Nanobody variants against a YhbY family protein

Target, a putative RNA-binding protein of the YhbY family from Erysipelothrix: MLSKDQKKELKRISHEEKTTVFIGKNGLTETVYETFETSMLAHNLVKVSIQKNSDVTILEAVEAFEDRFSCDLVSKIGRVAVFYRFSKNGRIKV

Starting binder, a nanobody (VHH): DVQLVESGGGLVQAGGSLRLSCAASGFPFSRRASYWGRQAPGKGREWVSGITASGLVTAYASSVKGRFTISRDNAKNTLYLQMNNLKPEDTALYYCAKRRPGNNYLFYWGQGTQVTVSS

Backbone model:
């Protein structure tokens, strides 16, 4: 769905966005999922940080979020992953 | 129907290389993470490597890191595993895999391709 050019533009936009979802030592909890969906509905571009004390790998987190919320991984920098979901009325369009 | 068909296995001397392929069909391959696993004789299945749908993130078991490279070609619905510097302990049946959809995180596995590394 997203082209290489669209992902490149979303990555650029994401540099100025706040991280709103944090995965800590308790892993992929219901609270983490609720925060992700709330953030995705509000912004349609969401940054997730996997804290160093977490046993969750970035691969696990990406698969869980892409499957559960029908979103796309846009970029990964260190322990931060950026996700996008198209929304007809979304704030960010590419 | 979901199908995962592995190929590229064979007999190789230690230090050699093999490239495995997995042809995927029956699901949107480009939208799903993909995995390689292996099963040595008399042992359970072992996770080997994984790659996200986009290819942006890869991961490896410590026993293969630096020797194996996972990749994918979404236009061809194909997953690859490049195996270099093979060791006798790499001898196993190699499977490609994907997670089942929904809340059930069981995997679909292919039939596997045999890799045998002689010393």
């Amino acid at each position: 769905m997203l082209s290489k050019d669209q992902k490149k533009e979303l990555k650029r936009i994401s540099h100025e966005e706040k991280t709103t979802v944090f995965i800590g030592k308790n892993g992929l909890t219901e609270t983490v999922y609720e925060t992700f969906e709330t953030s995705m509905l509000a912004h349609n571009l969401v940054k997730v940080s996997i804290q160093k004390n977490s046993d969750v790998t970035i691969l696990e987190a990406v698969e869980a979020f892409e499957d559960r919320f029908s979103c796309d991984l846009v970029s990964k920098i260190g322990r931060v992953a950026v996700f996008y979901r198209f929304s007809k009325n979304g704030r960010i369009k590419v | 129907d979901v199908q995962l068909v592995e190929s590229g296995g064979g007999l190789v001397q230690a230090g050699g290389s093999l490239r495995l392929s997995c042809a995927a069909s029956g699901f949107p391959f480009s939208r799903r993470a993909s995995y390689w696993g292996r099963q040595a004789p008399g042992k359970g299945r072992e996770w080997v490597s994984g790659i996200t749908a986009s290819g942006l993130v890869t991961a490896y078991a410590s026993s293969v890191k630096g020797r194996f490279t996972i990749s994918r070609d979404n236009a061809k619905n194909t997953l690859y595993l490049q195996m270099n510097n093979l060791k006798p302990e790499d001898t196993a049946l190699y499977y490609c895999a994907k997670r089942r959809p929904g809340n059930n995180y069981l995997f679909y596995w292919g039939q596997g391709t045999q890799v045998t590394v002689s010393s």

The target site combines a helix, carrying nonpolar L59 and V62 beside acidic E63, E66 and D67, with a strand carrying D72, L73 and K76. All three of the binder's CDR loops reach it. Residues are numbered sequentially along each chain, without an antibody scheme. Every structure and binding effect here is computed, and none is measured.

Trial 1. What does G50T+A53K, in CDR2, do to the starting design? Result: Predicted affinity decreases. Binder G50 and A53 lightly touch target L59 and E66, respectively, and the variant has no reliable pose. Larger side chains may crowd these spots, but neither swap is tested alone.

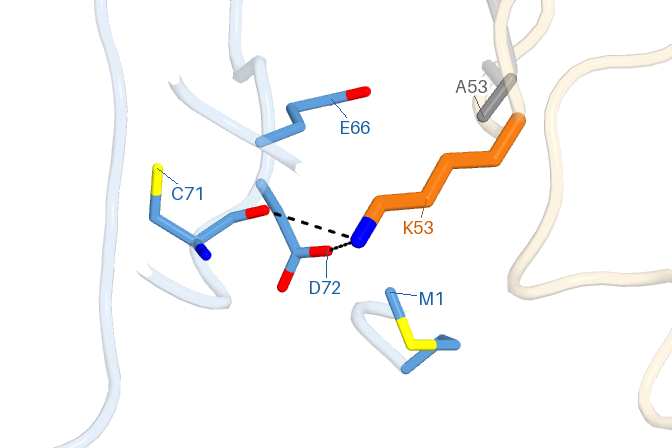
Binder A53K, with the old side chain gray, the new one orange, and target M1, E66, C71 and D72 blue. Throughout, dashed lines are the polar contacts of just the one model drawn; the text counts only contacts that most of the models share.

Trial 2. How does Y35N+L56W, spanning CDR1 and CDR2, fare? Result: It scores below the start. Binder Y35 lies against target E63 and hydrogen-bonds to it, while binder L56 meets target L73. With the new pose uncertain, either the lost ring or the bulky tryptophan could be responsible.

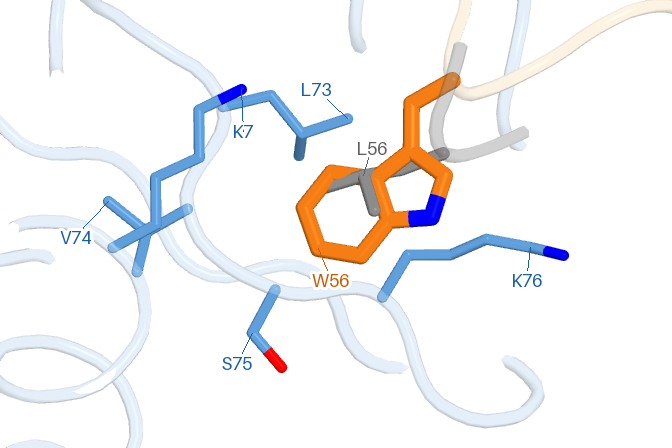
Binder L56W beside target K7, L73, V74, S75 and K76.

Trial 3. What follows from I51L in CDR2? Result: The swap is predicted to be deleterious. Binder I51 only grazes target L59, yet the leucine variant cannot be placed confidently. So small a contact does not explain the outcome.

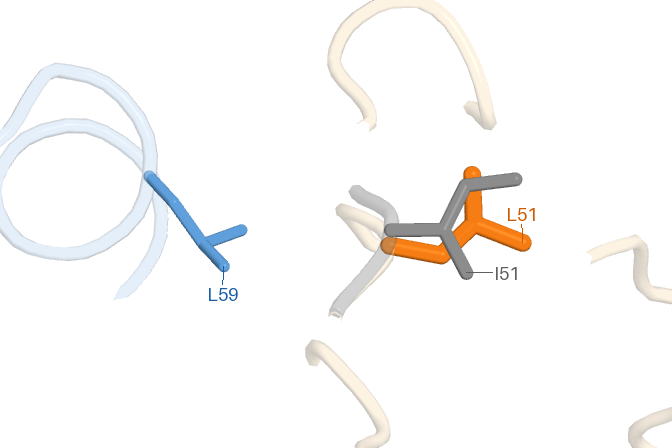
Binder I51L near target L59.

Trial 4. What happens with R31Y in CDR1? Result: The variant is a poorer predicted binder, and the start remains the running best. Binder R31 forms a salt bridge with target D72. Tyrosine gives no dependable pose, plausibly because it lacks the matching positive charge.

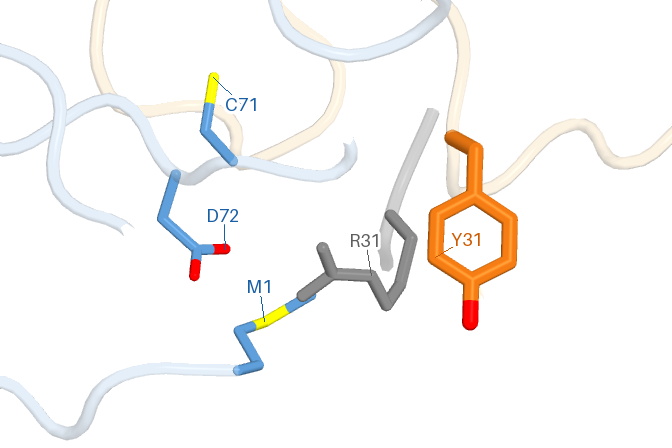
Binder R31Y with target M1, C71 and D72.

Trial 5. How does T52S in CDR2 compare? Result: Predicted affinity increases, and T52S enters the running best. Binder T52 rests against target L59 and V62, whereas serine only brushes these and L73. Since the packing is lighter, the gain may come from removing an awkward methyl branch.

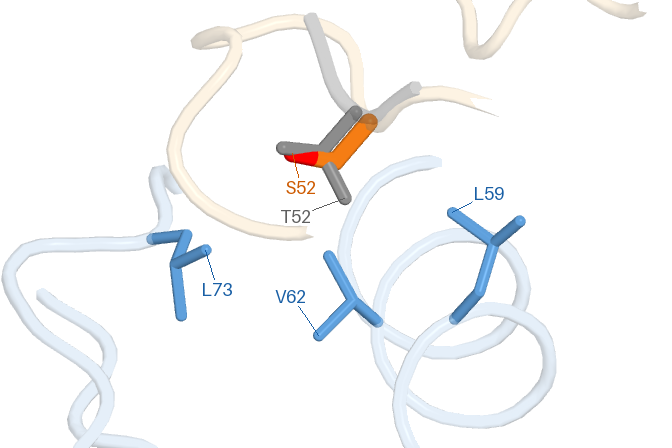
Binder T52S among target L59, V62 and L73.

Trial 6. What is the effect of S54L in CDR2? Result: It is predicted to destabilize the complex greatly. Binder S54 just reaches target K7 and L73, and the variant has no trustworthy pose. Leucine may be too large or too nonpolar for this spot.

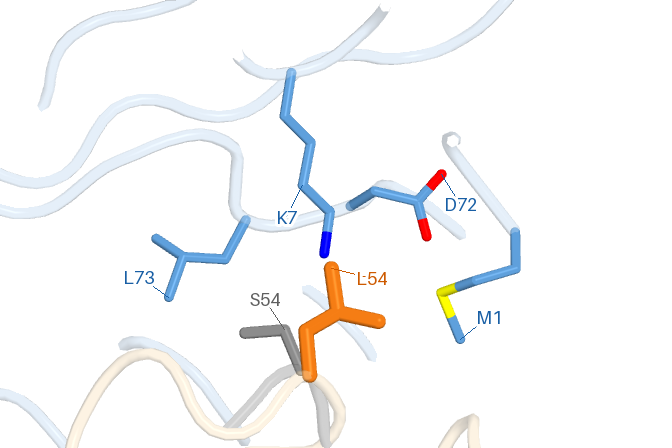
Binder S54L laid onto the earlier design's pose, with target M1, K7, D72 and L73.

Trial 7. Where does R32W in CDR1 stand? Result: It scores far below the running best. Binder R32 makes a salt bridge with target D67, and the variant's placement is unresolved. Losing the charge, adding a large ring, or both could account for this.

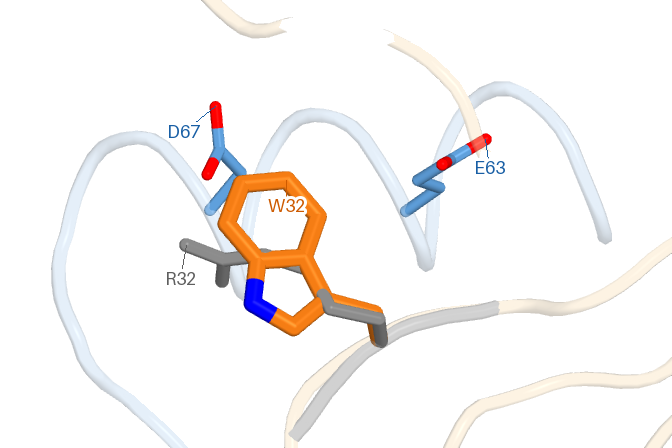
Binder R32W laid onto the earlier design's pose, with target E63 and D67.

Trial 8. What comes of S30D+Y35F in CDR1? Result: Predicted affinity decreases. Binder S30 skims target M1, while D30 makes no consistent contact. Binder F35 lacks the hydroxyl that bonds to target E63 and only grazes L59 and E63. That lost bond is a likely cause, though the swaps are not separated.

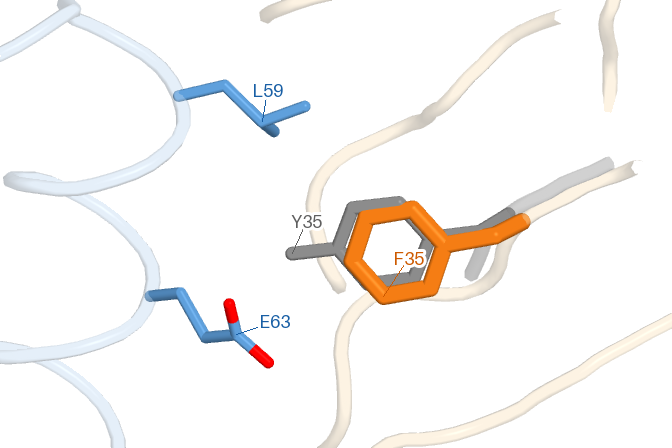
Binder Y35F next to target L59 and E63.

Trial 9. What does Y105N in CDR3 do? Result: The swap is predicted to be beneficial and joins T52S in the running best. Neither tyrosine nor asparagine holds a lasting contact with the target, so the contacts leave this gain unexplained.

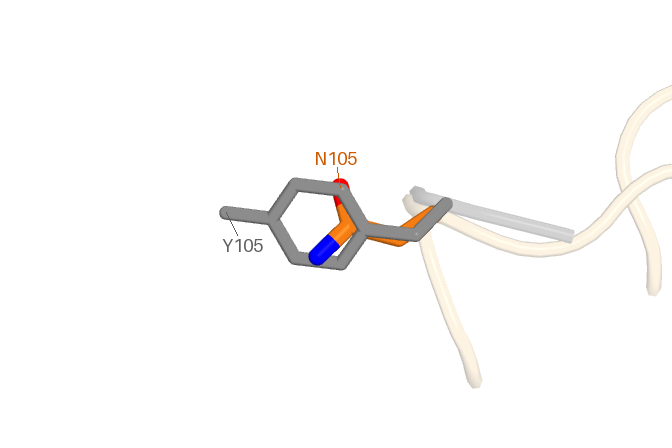
Binder Y105N, with no target residue close enough to draw.

Trial 10. How does S52T+S54M in CDR2 perform? Result: The variant is a much poorer predicted binder. The two binder serines lightly touch the target, S52 at L59, V62 and L73, and S54 at K7 and L73. The new pose is uncertain. Threonine already scores below serine in trial 5, and methionine may add crowding.

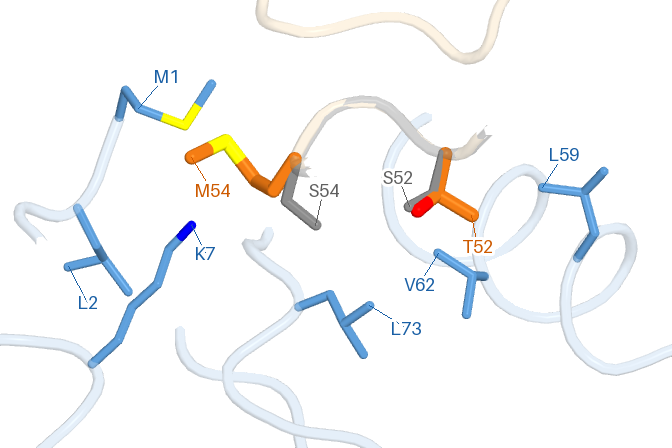
Binder S52T+S54M laid onto the earlier design's pose, with target residues including K7, L59, V62 and L73.

Trial 11. What about R31S in CDR1? Result: Predicted affinity decreases sharply. Serine cannot reproduce the salt bridge from binder R31 to target D72, and no clear pose emerges. Both a large and a small neutral side chain score below arginine here, suggesting that charge matters.

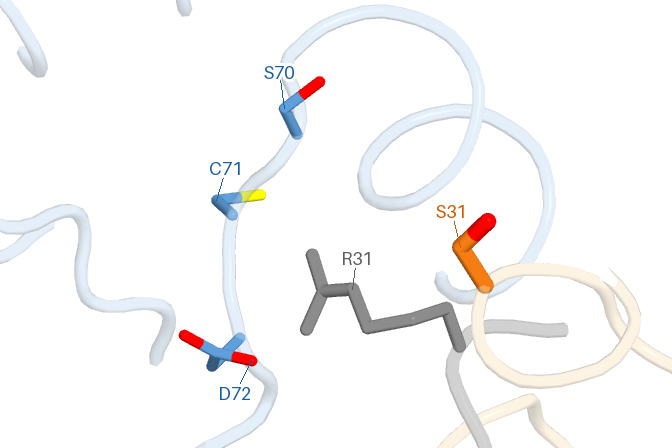
Binder R31S beside target S70, C71 and D72.

Trial 12. How does the complex respond to Y35D in CDR1? Result: The swap is predicted to be strongly deleterious. It removes the binder ring and hydroxyl that engage target E63, and the variant cannot be positioned reliably. Aspartate may also repel that glutamate.

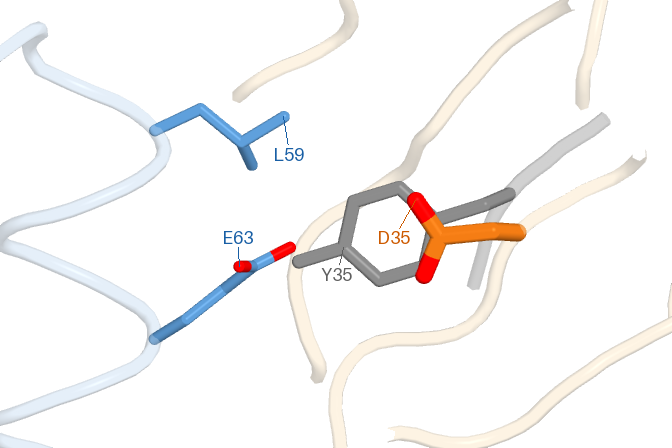
Binder Y35D with target L59 and E63.

Trial 13. What does I51F change in CDR2? Result: The variant scores far below the running best. Binder I51 has only marginal contact with target L59, and phenylalanine, like leucine, leaves the pose in doubt. Isoleucine's shape may support the loop itself, although the contacts cannot show this.

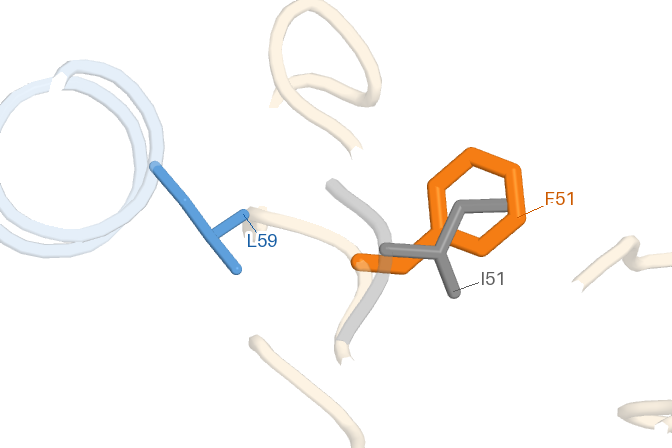
Binder I51F laid onto the earlier design's pose, near target L59.

Trial 14. What is the outcome of S52N in CDR2? Result: It is predicted to stabilize the complex, so N52 replaces serine in the running best. Where serine brushes target L59, V62 and L73, asparagine sits against V62 and hydrogen-bonds to E66. The backbone of binder A53 also gains a hydrogen bond to target E66, and binder L56 now meets target S75. The amide seems to offer polar reach without threonine's branch near the backbone.

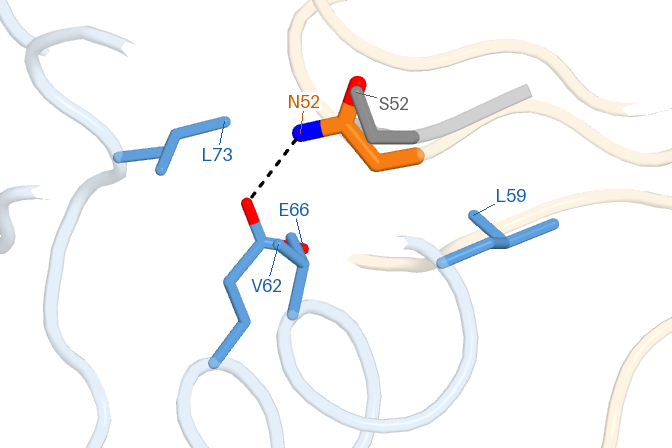
Binder S52N among target L59, V62, E66 and L73.

Trial 15. How does A33T+N104P, in CDR1 and CDR3, compare? Result: The variant is a better predicted binder, and both swaps are carried forward. Binder T33 keeps alanine's contact with target E63 and adds L59, while binder L56 loses its contact with target S75. Binder position 104 has no persistent target contact before or after. Extra packing from threonine or loop stiffening by proline could help, but neither is isolated.

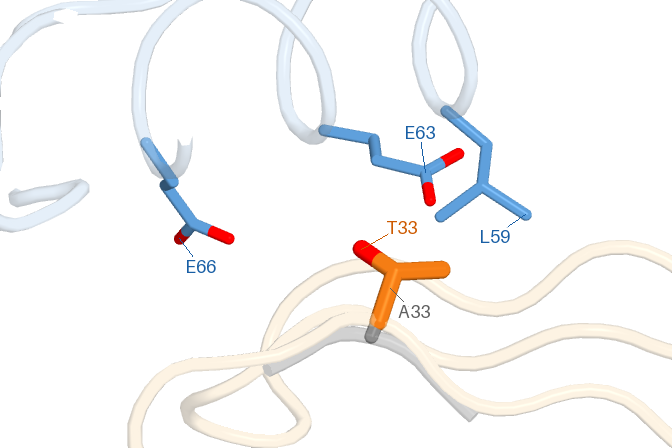
Binder A33T beside target L59, E63 and E66.

Trial 16. What happens with L56G in CDR2? Result: Predicted affinity decreases greatly. Binder L56 lies against target L73, whereas glycine keeps no regular contact. Losing this nonpolar pairing is the likely cost, and glycine may also loosen the loop.

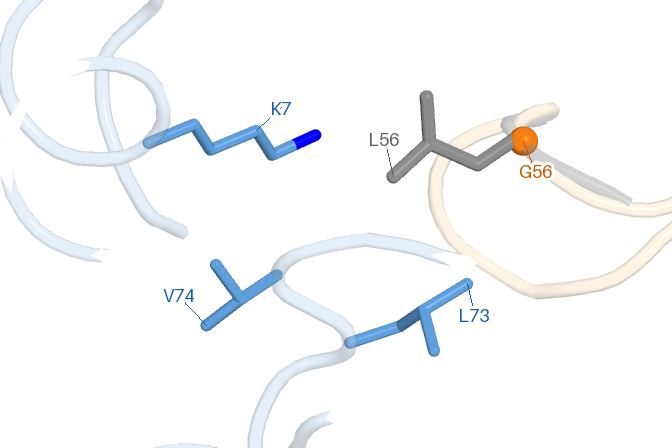
Binder L56G with target K7, L73 and V74.

Trial 17. How does R99Y in CDR3 fare? Result: It is predicted to destabilize the complex severely. Binder R99 lies along target E63 and forms a salt bridge with it. The tyrosine variant has no convincing pose, probably because a neutral ring cannot replace that charge pairing.

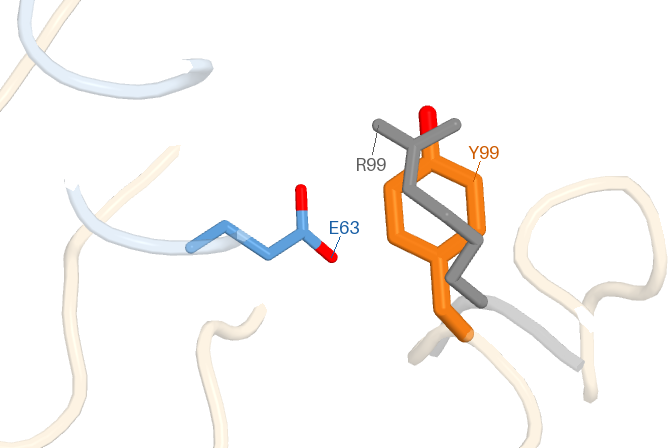
Binder R99Y near target E63.

Trial 18. What is the effect of T33Y in CDR1? Result: The variant scores far below the running best. Binder T33 fits against target L59 and E63, and with tyrosine the placement becomes unreliable. A space that accepts alanine or threonine is probably too tight for the ring.

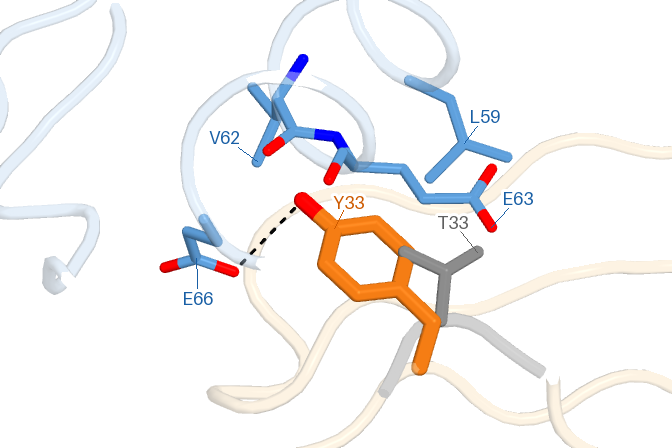
Binder T33Y among target L59, V62, E63 and E66.

The overall best is the design from trial 15, which differs from the start by A33T+T52N+N104P+Y105N. It is a far better predicted binder than the start, and its interface is modelled with confidence.

Final binder: DVQLVESGGGLVQAGGSLRLSCAASGFPFSRRTSYWGRQAPGKGREWVSGINASGLVTAYASSVKGRFTISRDNAKNTLYLQMNNLKPEDTALYYCAKRRPGNPNLFYWGQGTQVTVSS

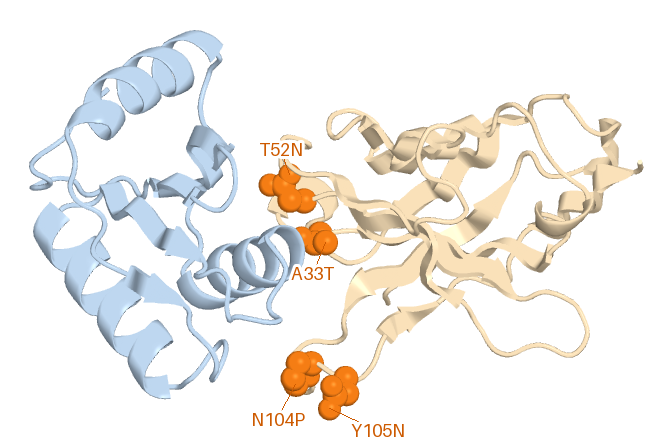
The whole final complex, with the target pale blue, the binder pale orange and the side chains that differ from the start as orange spheres.

What does this target want from a binder? The predictions favor positive charges and hydrogen-bond donors facing its acidic residues. Binder R31 pairs with target D72, binder Y35 and R99 share target E63, and binder N52 and the A53 backbone bond to target E66. Arginine is also favored over tryptophan at binder position 32, although its salt bridge to target D67 is not among the final contacts.

Around these polar links, the predictions favor modestly sized packing groups. Binder L56 covers target L73, while binder T33, V57 and A59 gather at target L59, with V57 also reaching target K76. Binder N105 is favored for reasons the contacts do not reveal, and T33 and P104 improve on their starting residues only as a tested pair.

The predictions argue against removing the charge at binder positions 31 or 99, replacing Y35 or I51, reducing L56 to glycine, and putting bulky side chains at 33 or 54.